# Mutating a helical minibinder against a LytR/AlgR response regulator

The target was a response regulator of the LytR/AlgR family from Tropicibacter naphthalenivorans, possibly a single domain of the protein.

Target sequence: MALSVEDHYVRITTTKGQELILMRLSDAVREVGDTPGAQVHRSHWVSYSQVTAARREGDRAILTLSDGQELPVSRANVAKIKEAGLLPR

The site spanned strands, an adjacent helix and nearby loops, mixing hydrophobic and charged side chains. The starting binder, 74 residues long, could not be placed on it with confidence.

Starting design: SVAARVAALLREMKRLVRRMRRKNAEVALYFKILTRGFERQLAAARGERRRRPERHIEREARRLIRKLRALLAE

Modelled complex:
């Protein structure tokens, strides 16, 4: 599952489809609970099960999701991605 | 009222989500987040006394309940 900000909406993406819902990303992230994943950008939360590849790009990173979508990882969040084992140390 | 019908639909979505957790946790989480978002939208619409958003939420909730029931039946 991936959550992305679009204006005042959150786009929720799963293997079963996408929906837009009027809520804040912080509220949606609260609802994901203990699901293995991370907020990787101020605008994106992603479950680790959806990540098929990751690469460094300067002091940041790019994640490739199972649907081929690429999401940015902000500099502050690269350490989390390394700890999760998605990037080499 | 429209608001009462929407509230009932959201309660039904919550019941179906609990059943879905046993079958597919990702799908259950997806619908859980949608339900919470609609609850927030319903509360905002009622506070503003606006009927158009309530009818929109009703239509979307009915659509999603049909989808969720179909997924439970698979």
């Amino acid at each position: 599952m991936a959550l992305s900000v679009e204006d005042h909406y959150v786009r929720i993406t799963t293997t079963k489809g996408q929906e837009l819902i009027l809520m804040r990303l912080s509220d949606a992230v609260r609802e994901v609970g203990d699901t293995p994943g991370a907020q990787v950008h101020r605008s994106h939360w992603v479950s680790y099960s959806q990540v098929t590849a990751a690469r460094r790009e300067g002091d940041r990173a790019i994640l490739t999701l199972s649907d081929g979508q690429e999401l940015p990882v902000s500099r502050a969040n690269v350490a989390k991605i390394k700890e999760a084992g998605l990037l080499p140390r | 009222s429209v608001a009462a019908r929407v509230a009932a639909l959201l309660r039904e979505m919550k019941r179906l989500v609990r059943r879905m957790r046993r079958k597919n946790a990702e799908v259950a989480l997806y619908f859980k987040i949608l339900t919470r978002g609609f609850e927030r939208q319903l509360a905002a619409a009622r506070g503003e006394r606006r009927r158009r958003p309530e009818r929109h939420i009703e239509r979307e909730a009915r659509r999603l309940i049909r989808k969720l029931r179909a997924l439970l039946a698979e």

Structures and outcomes here were all computed, and no statement about binding rests on experiment.

## The strand face and its neighbouring loops

Candidate 1 changed the binder's L to I at position 34 and L to F at position 64, and predicted binding was essentially unchanged. I34, on the second helix, rested against target I21, while F64, on the third, met target E19. These contacts brought no clear advantage, so the starting design was kept.

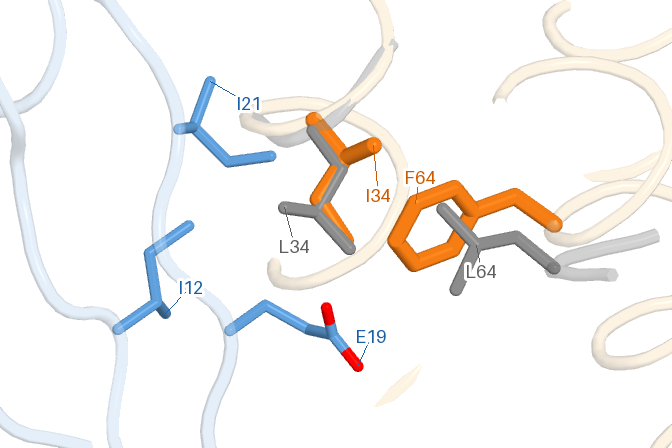
L to I at position 34 and L to F at position 64 near target I12, E19 and I21, with old side chains gray, new ones orange and target residues blue. These views use one predicted model apiece and draw its polar contacts as dashes; the text goes by what most predictions agree on, which may be fewer bonds.

Candidate 2, E to D at position 26, was inferior to the starting design by the score. Aspartate kept the charge on a shorter side chain, but neither design had a reliable placement whose contacts could explain the result.

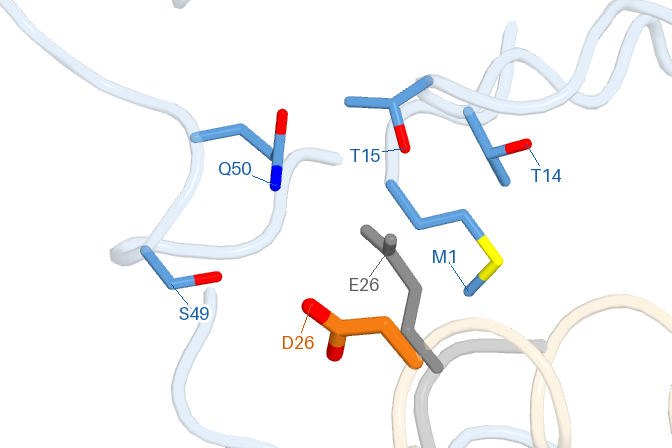
E to D at position 26 near target M1, T14 and T15.

Candidate 3, L to F at position 34, was predicted to impair binding. The binder's placement remained uncertain, leaving the cost of the aromatic ring unexplained.

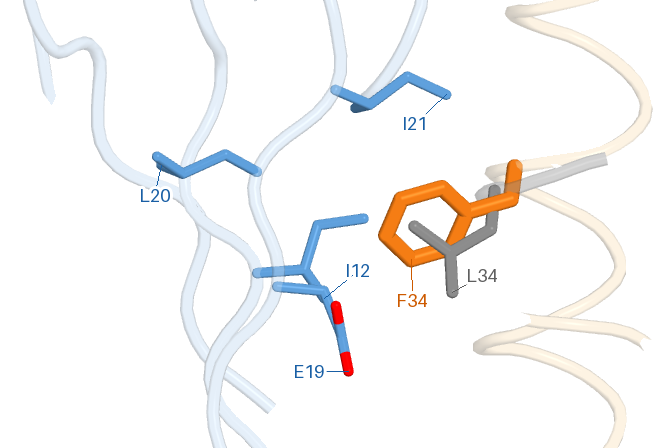
L to F at position 34 beside target I12, E19, L20 and I21.

Candidate 4 introduced L to R at position 34, and the modelled interface improved. The binder now had a defined placement, with R34 forming a salt bridge to target E19 and lying against target I21. Arginine probably suited this spot by offering a charged tip to the acid and a hydrocarbon stem to the isoleucine. This became the best design so far.

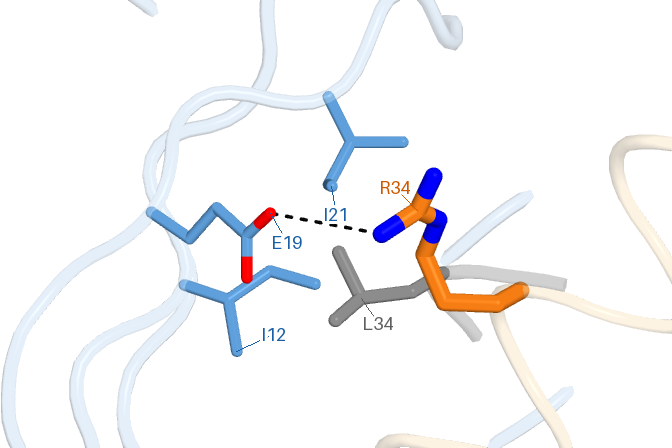
L to R at position 34 beside target I12, E19 and I21.

Candidate 5 combined E to V at position 26 with R to H at position 34, and predicted binding was greatly reduced. Binder E26 had touched target M1 and T14 and hydrogen-bonded to the backbone of M1 and T15, as well as to the T15 side chain. Valine's side chain cannot make such bonds, and the usually neutral histidine is a poor partner for target E19. The placement became unreliable, and either mutation could have been responsible.

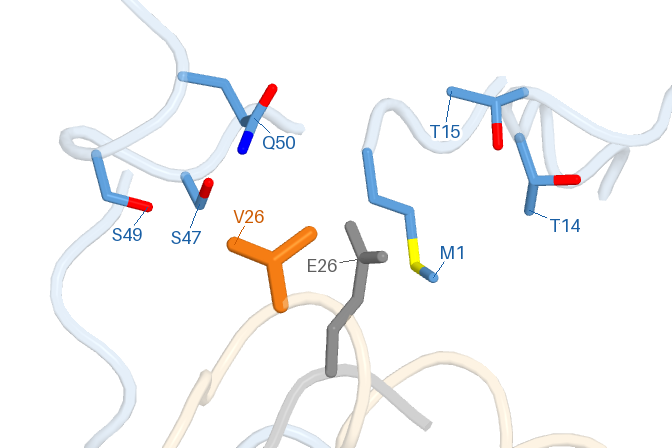
E to V at position 26 near target M1, T14 and T15.

## The acidic helix and the surfaces beside it

Candidate 6, R to H at position 40, was expected to reduce affinity. Binder R40 had formed salt bridges with target D27 and E31, although it also sat near the positive charge of target R30. With histidine the complex was no longer well defined, perhaps because the ring gave up those bridges and offered little in return.

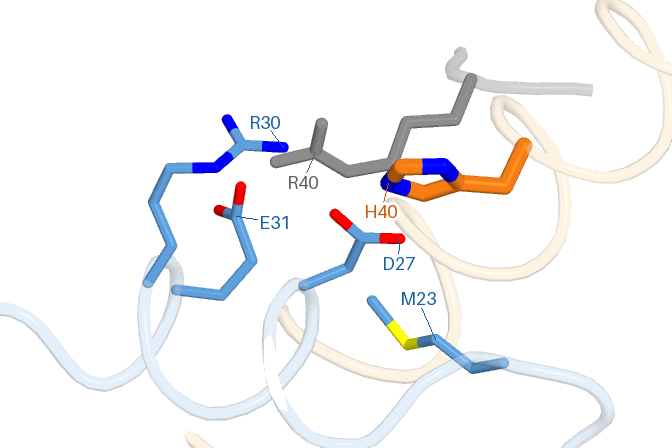
R to H at position 40 near target M23, D27, R30 and E31.

With candidate 7, R to V at position 34, the modelled interface deteriorated. No dependable placement emerged. Valine could not replace the salt bridge to target E19 and may have been too short to cover target I21.

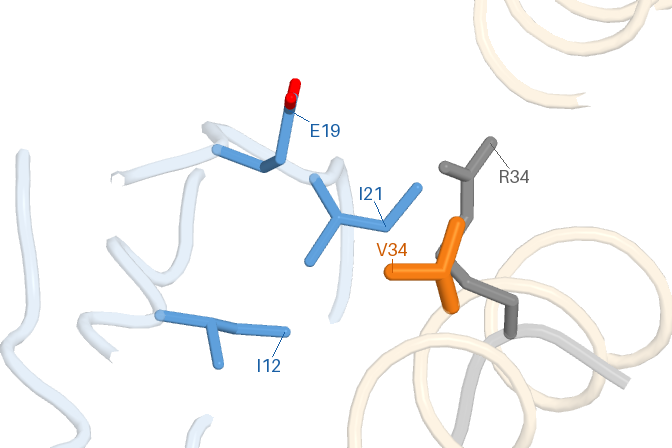
R to V at position 34 beside target I12, E19 and I21.

Candidate 8, L to I at position 29, was far inferior by the score. Binder L29 had nestled against target M1 and V32, whereas the isoleucine variant could not be positioned reliably. The two residues are isomers, so shape or helix preference probably mattered more than hydrophobicity.

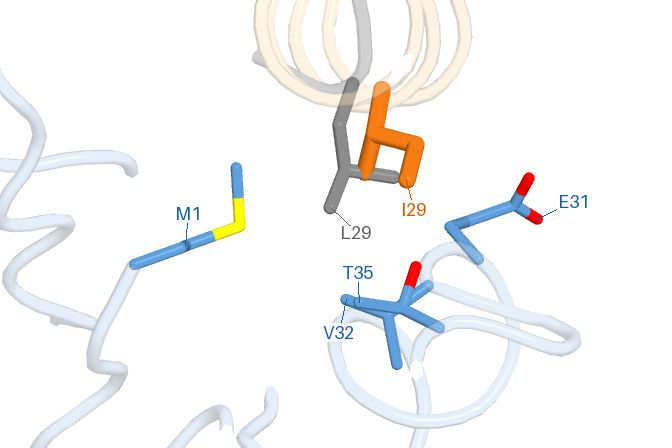
L to I at position 29 near target M1, E31, V32 and T35.

Candidate 9, R to L at position 40, was predicted to improve binding greatly. Leucine stayed against target D27, giving up the salt bridges but also removing the positive charge near target R30. Elsewhere, binder I33 gained contact with target L3, and binder R36 with target M23. Relief from repulsion may have helped, though the histidine result suggested that leucine's shape or nonpolar character also counted. The best design so far now carried R34 and L40.

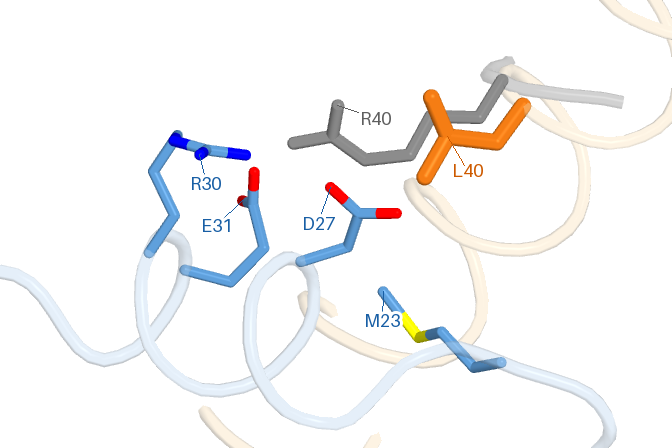
R to L at position 40 near target M23, D27, R30 and E31.

Candidate 10 paired R to N at position 36 with L to R at position 40, and the modelled interface deteriorated sharply. Binder R36 had lain against target M23 and formed a salt bridge with target E31. N36 hydrogen-bonded to E31 but no longer reached M23. The restored R40 paired with E31 while again approaching target R30, and binder I33 lost target L3. Both mutations plausibly contributed.

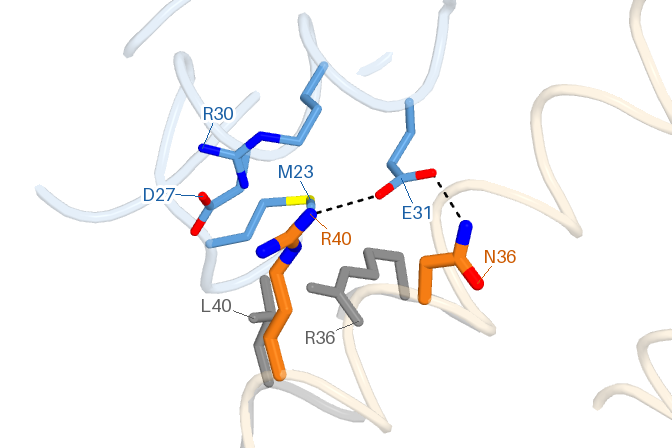
L to R at position 40 and R to N at position 36 near target M23, D27, R30 and E31.

## Around the target's N-terminus and across the site

Candidate 11 carried E to Q at position 26 and R to H at position 34, and was expected to reduce affinity substantially. Q26 traded the hydrogen bonds with target M1 and T15 for one with target Q50. H34 still touched target E19 and I21, but without a salt bridge. New contacts from binder I33 to target I12, Q41 to target L22 and R63 to target E19 did not compensate.

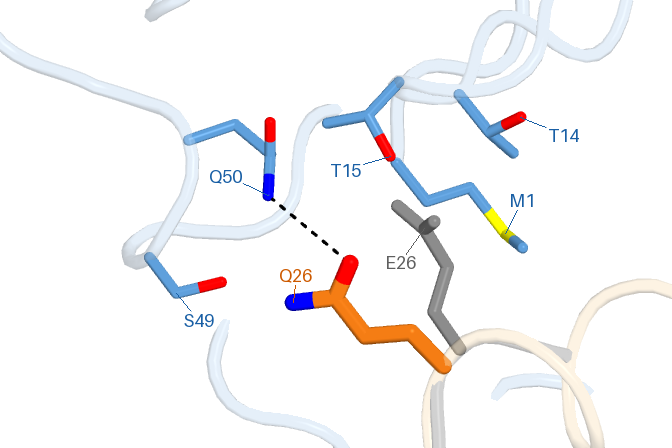
E to Q at position 26 near target M1, T14, T15 and Q50.

Candidate 12 changed L to M at position 29 and I to L at position 33, and predicted binding was reduced. M29 kept target M1 and V32 but lost target T35. L33 lost target L3 while gaining target I12, A28 and E31, and the hydrogen bond from binder Y30 to target E19 disappeared. Wider contact evidently did not ensure a better fit, though the two mutations' effects could not be separated.

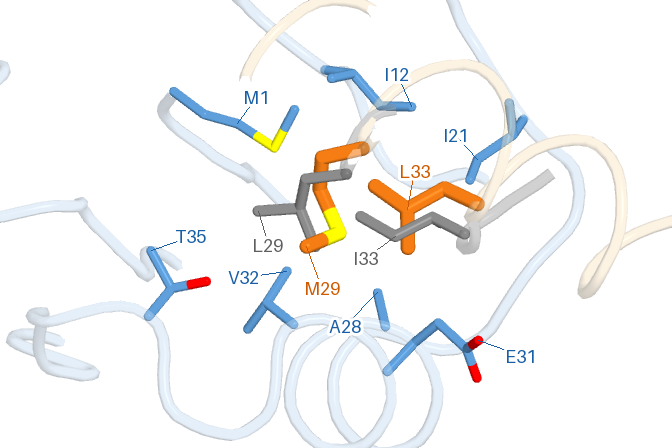
I to L at position 33 and L to M at position 29 near target M1, I12, A28, V32 and T35.

Candidate 13, E to K at position 26, was predicted to impair binding. Lysine only grazed target M1 and S49, and its amine could not accept hydrogen bonds as glutamate's carboxylate can. Binder Y30 also lost its bond to target E19, although I33 gained target I12 and Q41 gained target L22.

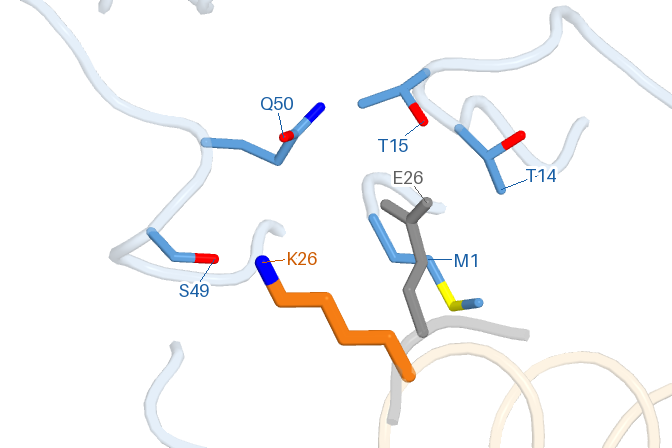
E to K at position 26 near target M1, T14, T15 and S49.

Candidate 14, R to M at position 36, was markedly inferior by the score. The binder no longer had a trustworthy placement. Methionine kept a long, flexible side chain without the charge, which suggested that the salt bridge to target E31 was important.

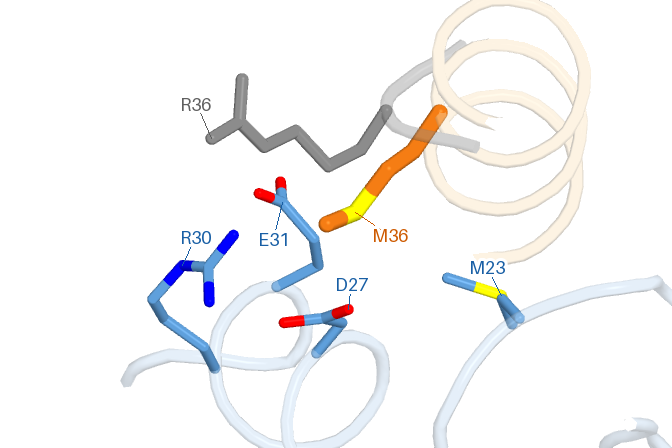
R to M at position 36 near target M23, D27, R30 and E31.

Candidate 15 repeated L to I at position 29, now alongside L40, and predicted binding was reduced. I29 touched the same target residues as leucine, M1, V32 and T35, and binder K32 gained a salt bridge to target E31. However, binder E26 lost its contact with target T14 and its hydrogen bonds to T15. Branching nearer the backbone may have shifted this end of the binder's helix.

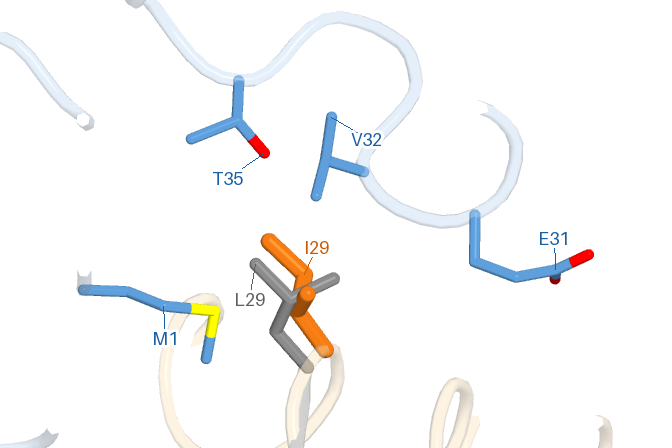
L to I at position 29 beside target M1, E31, V32 and T35.

With candidate 16, E to S at position 26, the modelled interface deteriorated severely. Serine merely brushed target M1. Although polar, it was probably too short to reach glutamate's hydrogen-bonding partners.

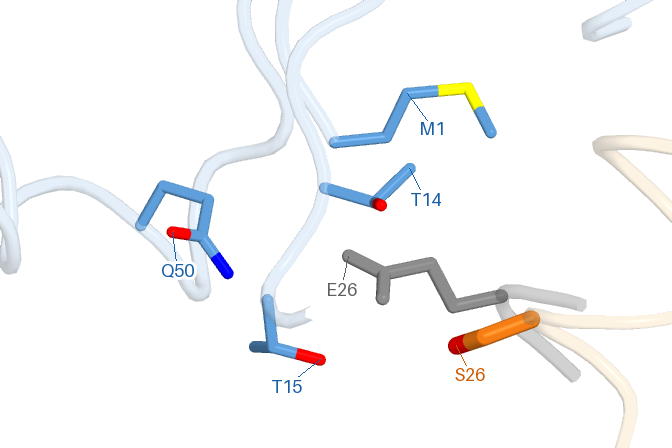
E to S at position 26 near target M1, T14, T15 and Q50.

Candidate 17 combined Y to E at position 30 with R to L at position 34, and was expected to enhance affinity greatly. Binder Y30 had touched target I12 and hydrogen-bonded to target E19, whereas E30 lay against target I12 and T14. L34 gave up the salt bridge and covered target I12, E19 and I21. Binder I33 gained target I12 and A28, and F38 gained target I21, while R36 lost target M23. The smaller side chains may have let the helix settle closer to the hydrophobic strands, but neither could be credited alone. Both were kept.

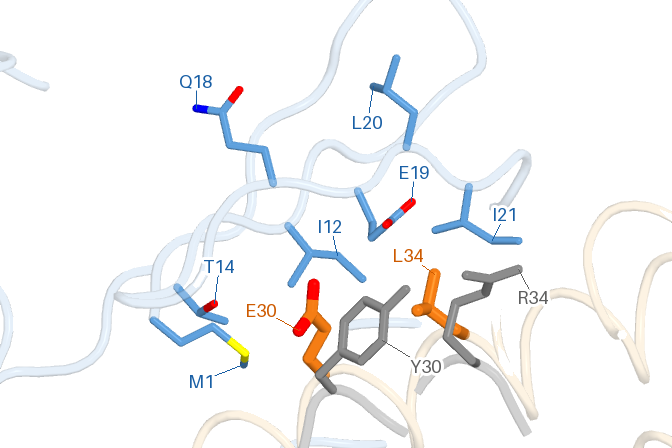
Y to E at position 30 and R to L at position 34 near target I12, T14, E19 and I21.

## The whole interface

Candidate 17 was the best design overall, far superior to the start by the score and with a confidently predicted interface. Because position 34 had returned to leucine, it differed from the start only by Y to E at position 30 and R to L at position 40.

Final design: SVAARVAALLREMKRLVRRMRRKNAEVALEFKILTRGFELQLAAARGERRRRPERHIEREARRLIRKLRALLAE

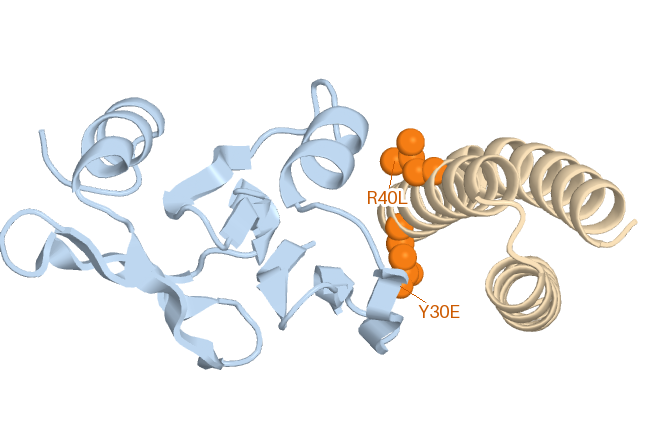
The final complex, with the target pale blue, the binder pale orange and side chains that differ from the start shown as orange spheres.

The predictions favored a binder helix with an aliphatic face: L29 against target M1, V32 and T35, I33 among target M1, L3, I12, M23 and A28, and L40 against target D27. Position 34 depended on context. Arginine was preferred in the starting design, but leucine together with E30 was preferred once L40 was present. In that final model, binder R63 and K67 supplied salt bridges to target E19, and E74 paired with target K16, though none of these was mutated.

Around this face, the predictions favored glutamate at position 26, for hydrogen bonds to target M1 and T15, and arginine at position 36, for a salt bridge to target E31. They disfavored every design that replaced either one, as well as isoleucine at position 29, phenylalanine or valine at position 34, and arginine or histidine at position 40 beside target R30.